Engineer: The starting design is a 74-residue minibinder against a hydrogenase maturation protease from Metallosphaera, possibly just one domain of it.

Target sequence: MRLIGVGNELHGDEGGRIVEDFGGLFIGPNLDAMDELMRDEDEVIVVDSAKSVRFLVLGLEEIYPGVLSYSELEEYLMRARMRGVKAKVTIVAFSRGHEGEARCFLTCLLSRRST

Starting binder sequence: SKEFDRIMDANKARLAKEILEMFRSLGGKDNPTLASALQSSLDNIEAFVKSKGFDDAVKTTQEVKAKIEAELNS

Folding the sequences together gives this model.
Amino acid sequence: MRLIGVGNELHGDEGGRIVEDFGGLFIGPNLDAMDELMRDEDEVIVVDSAKSVRFLVLGLEEIYPGVLSYSELEEYLMRARMRGVKAKVTIVAFSRGHEGEARCFLTCLLSRRST
Amino acid sequence: SKEFDRIMDANKARLAKEILEMFRSLGGKDNPTLASALQSSLDNIEAFVKSKGFDDAVKTTQEVKAKIEAELNS
């Protein structure tokens, strides 16, 4: 399993950085790294901030536009769905002030898998 | 297209069921923050599928929300 945080630091969009507290990698806006990071993984958790939702968890097959703060990530993920990705991809999005929900979800998810 | 809508309807219904499984397997009954987060995700799914007229996903999402509420109150 790999946790990947995404966001445009230049616009203050650093919500995805929380993955660093869970041993994940924050790649900022650098989506060119995504294909390599997802290769050979059974599961990938992609974390980004959201503008219009408090908290949302969805899979690659359920991604829809207008949710994530970084719209280029939505475009990348929709193209990845069409190409086919071996990993199970889970997207976690949260708005400003709701980081606690995202941290709680990640903590619970990772604790369950380690036991 | 109607075929795309059917696929999206089925996918959103499946997502709602996956959220119920996460609630149960991650101990949502005993974790109010986790329960609130997963309920927020279901609220967002419900709003989206209602706006699209995805009847199966609406029904499934509402059933999952009711199950979570019942488990929280039991």

How does it sit?

Analyst: Every structure and binding effect here is a computed prediction, not a measurement. The binder uses its first two helices. On helix 1, L15, I19, M22 and L26 run across the target's L58, V57, F105 and C108, while K12, R14 and E18 gather around the target's E62. On helix 2, L34 and L38 touch target F105, S41 and N44 hydrogen-bond to the backbone of a target strand, and F48 rests on the target's loop residue Y64.

Engineer: Each step applies swaps to the best design so far. Does A37L reduce the binder's affinity?

Analyst: Yes, predicted affinity drops sharply. Binder A37, on helix 2, nestles against the target's F55 and E101, and with leucine there is no reliable bound arrangement. The branched side chain may fit poorly where a methyl group lets the helix lie close.

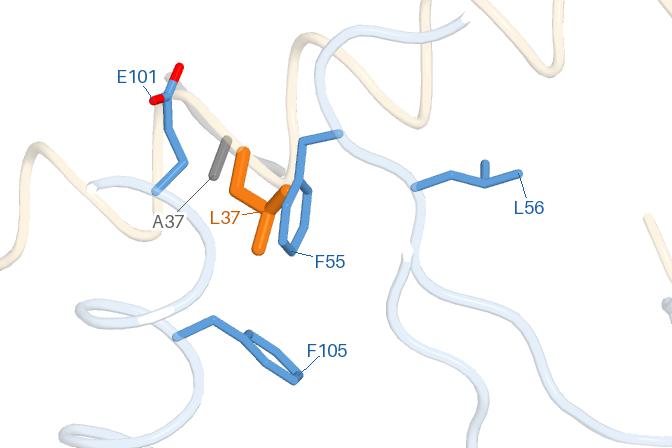
A37L laid onto the earlier pose near target F55, L56, E101 and F105, with the old side chain gray, the new one orange and target residues blue. Dashes in these pictures mark polar contacts in a single prediction; the discussion ignores those that don't recur across predictions.

Engineer: How does R24E compare with the best design so far?

Analyst: It falls far short in the prediction. Neither arginine nor glutamate at this helix 1 position keeps a lasting contact with the target, so the contacts don't explain it. Reversing the charge might affect the binder's own fold or its longer-range electrostatics.

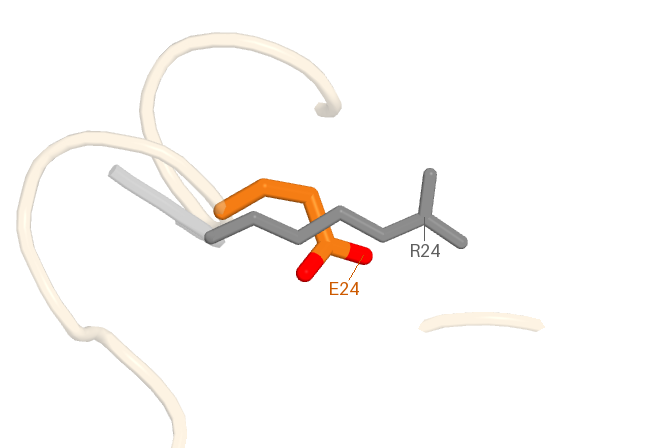
R24E, with no target residue near enough to be drawn.

Engineer: Would you keep S25Y or drop it?

Analyst: Drop it; predicted binding suffers badly. Binder S25 only grazes the target's R112, yet the tyrosine variant has no dependable docking position. This edge of helix 1 may suit a small side chain better than a ring.

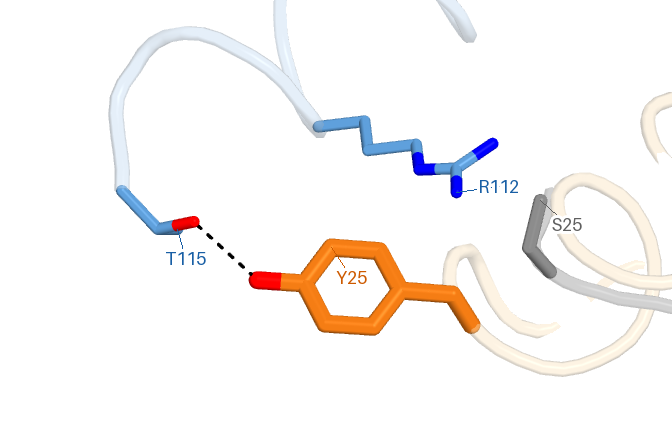
S25Y beside target R112 and T115.

Engineer: Any binding benefit from L15F, E18A and L34H together?

Analyst: None. They are a large predicted liability, leaving the binder's placement uncertain. Alanine removes binder E18's like charge near target E62, which should be welcome. But L15 against target L58 and E62 becomes bulkier, and L34 against target F105 and C108 becomes polar. Either could outweigh that relief.

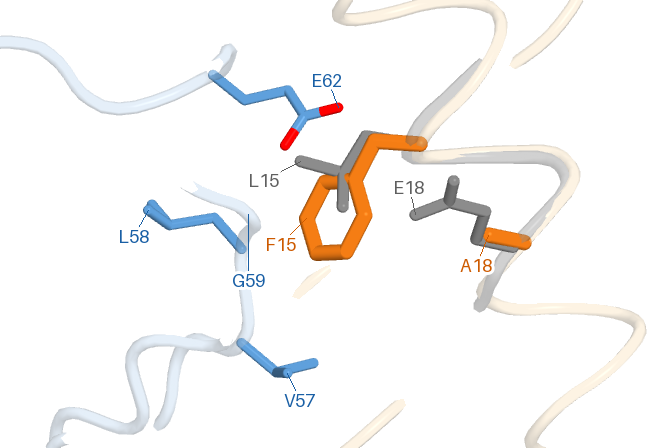
L15F and E18A laid onto the earlier pose near target V57, L58, G59 and E62.

Engineer: Would N11F with N44K leave it binding any differently?

Analyst: Yes, far more weakly by prediction, with no trustworthy complex. Both binder asparagines hydrogen-bond to the target's backbone, N11 at E61 and N44 at F55. Phenylalanine's ring cannot do that and lysine has a different reach, so those bonds may be lost.

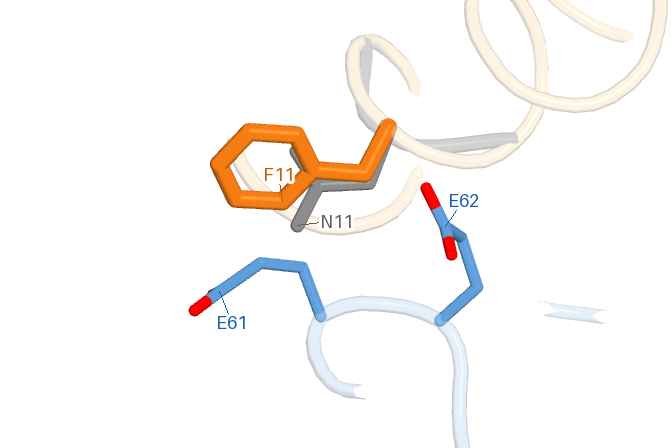
N11F laid onto the earlier pose near target E61 and E62.

Engineer: Does L15F with A37P reduce affinity?

Analyst: Yes, computed affinity falls steeply and no clear binding mode emerges. Proline lacks the backbone hydrogen a helix needs, so it may distort helix 2 where it meets target F55 and E101. The ring at binder position 15 could also crowd target L58, but it isn't tested alone.

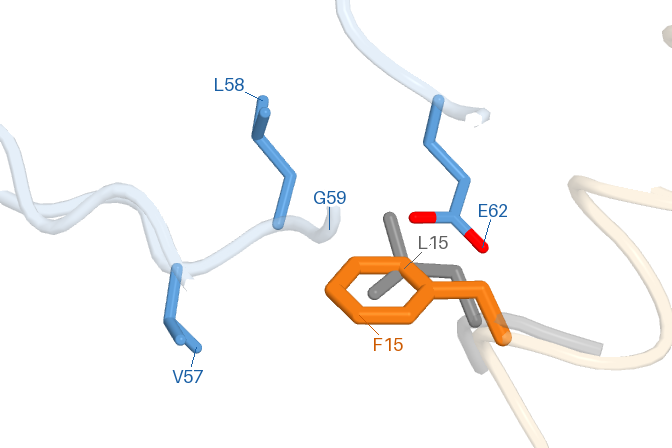
L15F laid onto the earlier pose beside target V57, L58, G59 and E62.

Engineer: How does L38I with S41A compare with the best design so far?

Analyst: Its predicted affinity is much lower, and its position on the target is unresolved. Binder S41 bonds backbone to backbone with target F55 and also bonds to the backbone of V57. Alanine lacks the hydroxyl for that second link. Isoleucine also reshapes the surface that binder L38 offers target F105, so either swap could be responsible.

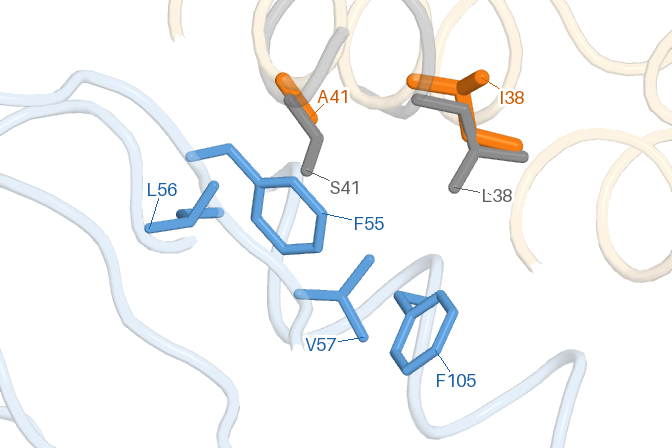
S41A and L38I laid onto the earlier pose near target F55, L56, V57 and F105.

Engineer: Keep or drop the combination of R24L, L34Q and N44D?

Analyst: Drop it; modelled binding is far poorer, with no convincing fit. Glutamine brings a polar group to the target's F105 and C108, and aspartate cannot donate a side-chain hydrogen bond to target F55 as binder N44 can. Binder R24 goes too, so the causes are entangled.

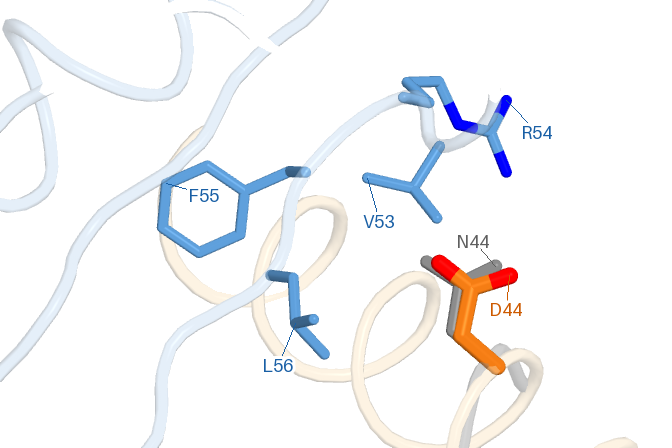
N44D laid onto the earlier pose near target V53, R54, F55 and L56.

Engineer: Any benefit from S25E, A37N and N44L?

Analyst: None; the predicted loss is large, and the binder finds no settled position. Glutamate might pair with target R112, but nothing shows that it does. Asparagine adds size and polarity against target F55, while leucine gives up binder N44's side-chain hydrogen bonding. Their separate costs are unknown.

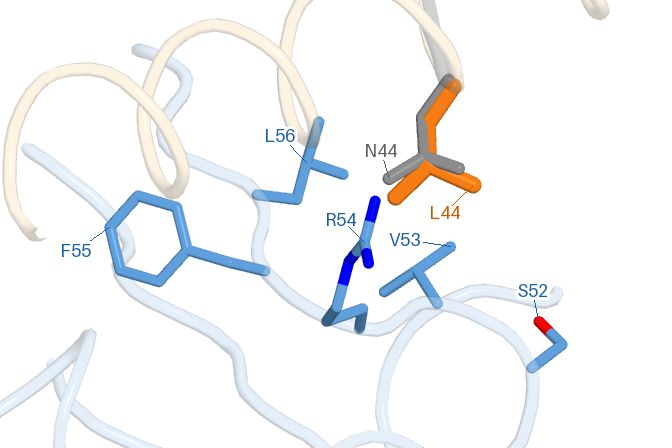
N44L laid onto the earlier pose along target S52 through L56.

Engineer: Would K12F with S40P change how it binds?

Analyst: Yes, it is expected to bind more weakly. Binder F12 lies against target E62 and V67, replacing the lysine's hydrogen bond to the E62 backbone, and binder F4 and M8 reach target Y64. However, P40 loses serine's bond to target R54, while binder R14's salt bridge and I19's packing disappear. A proline within helix 2 is the likelier culprit, though it isn't isolated.

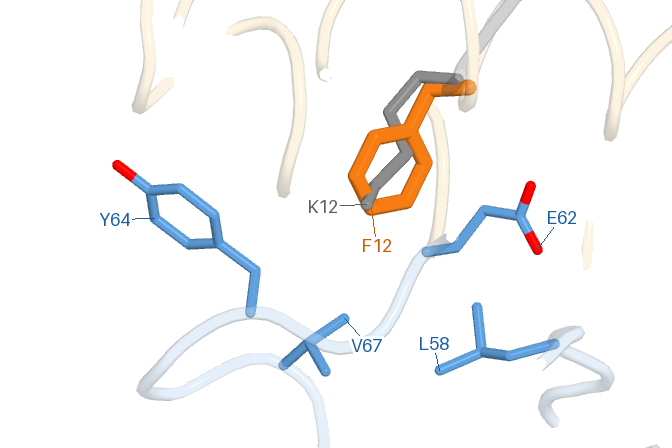
K12F among target L58, E62, Y64 and V67.

Engineer: Does L15R with F48Y reduce affinity?

Analyst: No, predicted affinity increases, and this becomes the best design so far. Binder R15 keeps leucine's packing on target L58 and E62 and forms a salt bridge with E62, while R14 loses its own. Arginine plausibly suits a spot where a greasy residue adjoins an acid, since it has a hydrocarbon stem and a positive tip. Binder Y48 stays on target Y64, and N44's hydrogen bond moves from target F55 to Y64. Neither swap can take sole credit.

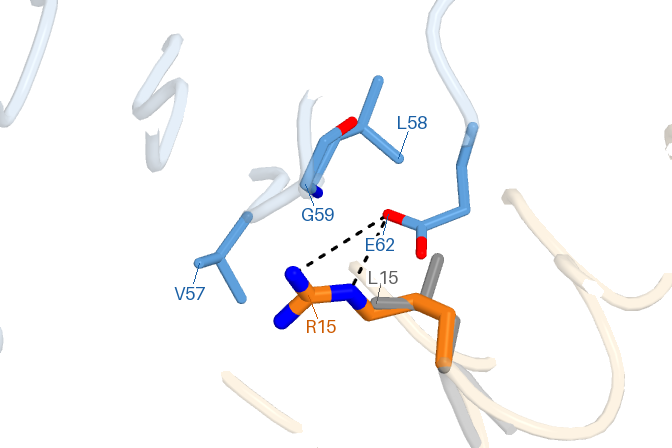
L15R beside target V57, L58, G59 and E62.

Engineer: How do R15P, S25K and L34Y together compare with that design?

Analyst: They fall well short in the prediction, with no credible docked structure. Proline removes the salt bridge to target E62 and may bend helix 1. Lysine brings positive charge toward target R112, which binder S25 hydrogen-bonds to in this design, and tyrosine may crowd target F105 and C108. Any could contribute.

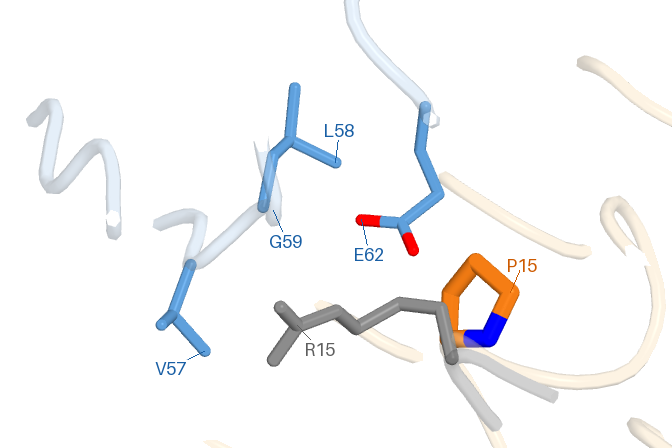
R15P laid onto the earlier pose near target V57, L58, G59 and E62.

Engineer: Would you keep L26F with T33V?

Analyst: Either way; predicted binding hardly shifts, so they aren't carried forward. Binder F26 retains the contacts with target F105, C108 and R112 and adds L109, but binder L34 loses C108. V33 sits on target E101 and C104 as threonine does. The packing seems rearranged rather than improved.

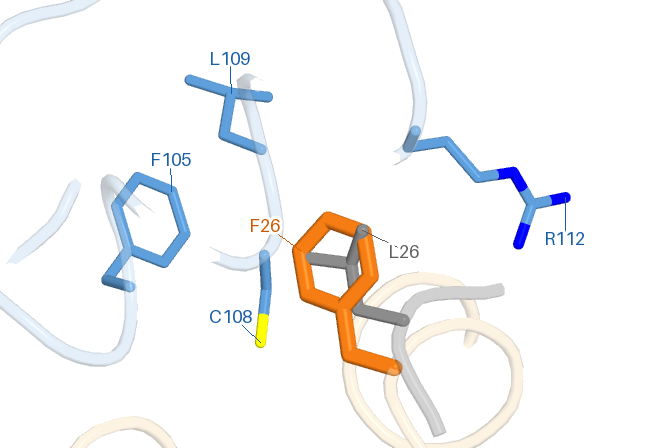
L26F against target F105, C108, L109 and R112.

Engineer: Any benefit from K12F, K17E and T61V?

Analyst: Yes, a predicted benefit, and all three are carried forward. Binder F12 gives up lysine's backbone hydrogen bond but lays its ring against target E62 and Y64. On helix 2, S41 gains packing on target F55, N44 regains its bond there, and I45 meets target L56. Binder positions 17 and 61 have no stable target contact before or after. F12 is the most direct explanation, though the others could act through the binder's fold or charge.

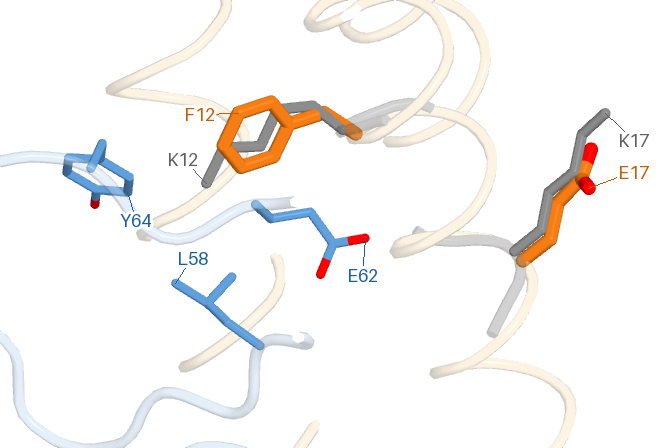
K12F and K17E, with target L58, E62 and Y64.

Engineer: Would Y48F leave it binding any differently?

Analyst: Yes, more strongly in the prediction, making this the best design so far. Restored to phenylalanine, binder residue 48 touches target G66 and V67 as well as Y64. Binder F12 leaves Y64, while F4 and M8 pack against it and D5 hydrogen-bonds to it. Without the hydroxyl, the ring probably settles more easily against this loop. That also suggests L15R drove the earlier gain, although the background has changed since.

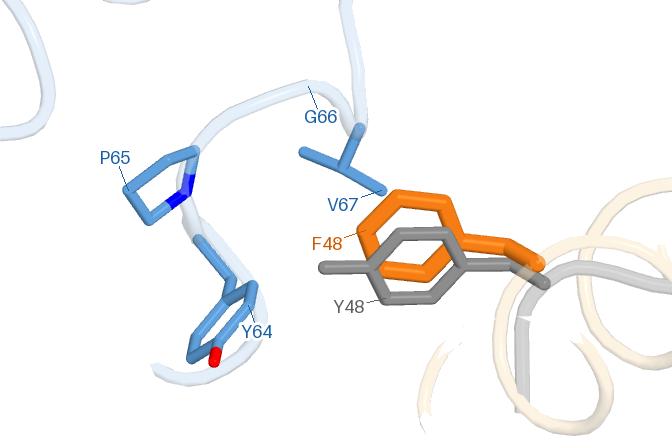
Y48F beside the target loop of Y64, P65, G66 and V67.

Engineer: Do A37W, S40L and F54Q together reduce affinity?

Analyst: Yes, computed affinity decreases. Binder L40 still touches target R54 but loses serine's bond to the F55 backbone, and Q54, in a binder loop, gives up phenylalanine's contact with target Y64. Those losses may explain it. W37 still packs on target F55 and E101, so size alone cannot account for leucine's result at that position.

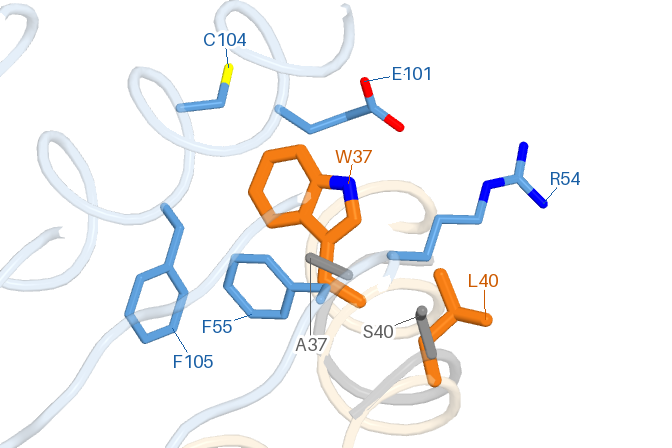
A37W and S40L near target R54, F55, E101, C104 and F105.

Engineer: How does the variant with F4E, T33I and N44S compare with the best design so far?

Analyst: It matches it closely in predicted affinity and isn't adopted. Binder E4 loses the contact with target Y64, I33 stays on target E101 and C104, and S44 keeps target V53 but drops the bond to F55. The lost contacts seem dispensable here, unless isoleucine compensates.

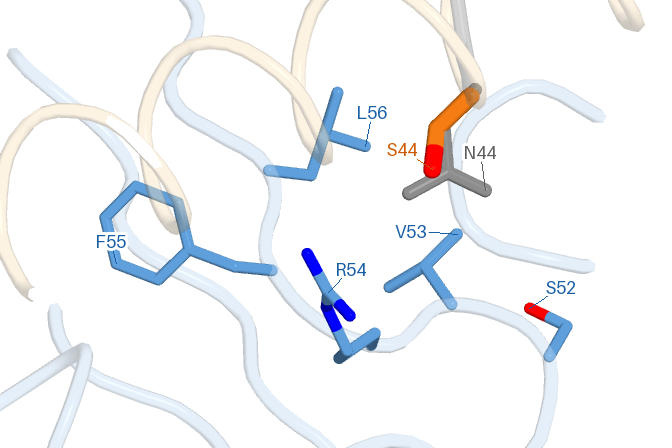
N44S along target S52 through L56.

Engineer: Keep or drop N11D, F12L and S41M as a set?

Analyst: Drop it; predicted binding deteriorates greatly, and the complex is no longer well defined. Aspartate puts negative charge beside target E61, and leucine replaces the ring against target E62 and V67. Methionine adds bulk and removes a hydroxyl where binder S41 hugs the target strand. Each is a plausible cause.

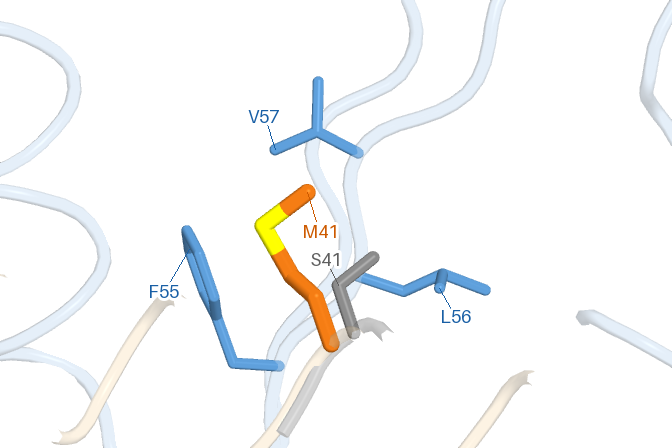
S41M laid onto the earlier pose against target F55, L56 and V57.

Engineer: Which design comes out best overall?

Analyst: The one carrying K12F, L15R, K17E and T61V, with F48 restored. Its predicted binding is far better than the start's, and its interface is modelled with confidence.

Final binder sequence: SKEFDRIMDANFARRAEEILEMFRSLGGKDNPTLASALQSSLDNIEAFVKSKGFDDAVKTVQEVKAKIEAELNS

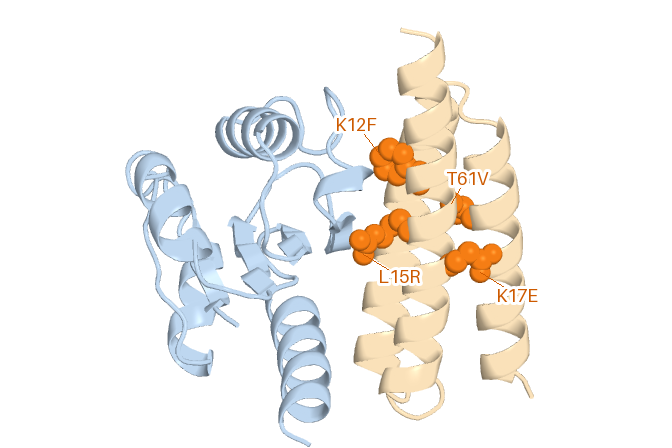
The whole final complex, with the target pale blue, the binder pale orange and side chains that differ from the start as orange spheres.

Engineer: What does this target want from a binder?

Analyst: The predictions favor nonpolar side chains at binder positions 19, 22, 26, 34 and 38, covering the target's V57, F105 and C108. They favor small residues along the target strand, with alanine at 37 and serines at 40 and 41 for hydrogen bonds to its backbone. Around target E61 and E62, they favor asparagine at binder position 11, phenylalanine at 12 and arginine at 15, though these are supported only by combined swaps. The target's Y64 loop prefers phenylalanine to tyrosine at binder position 48, the only gain from a lone swap.

Binder positions 4, 26, 33 and 44 tolerate some change. The predictions argue against leucine at 37, tyrosine at 25 and glutamate at 24, even though that last position makes no lasting contact. Less directly, they discourage prolines within the contacting helices, polar or aromatic replacements for L34, and losing S41.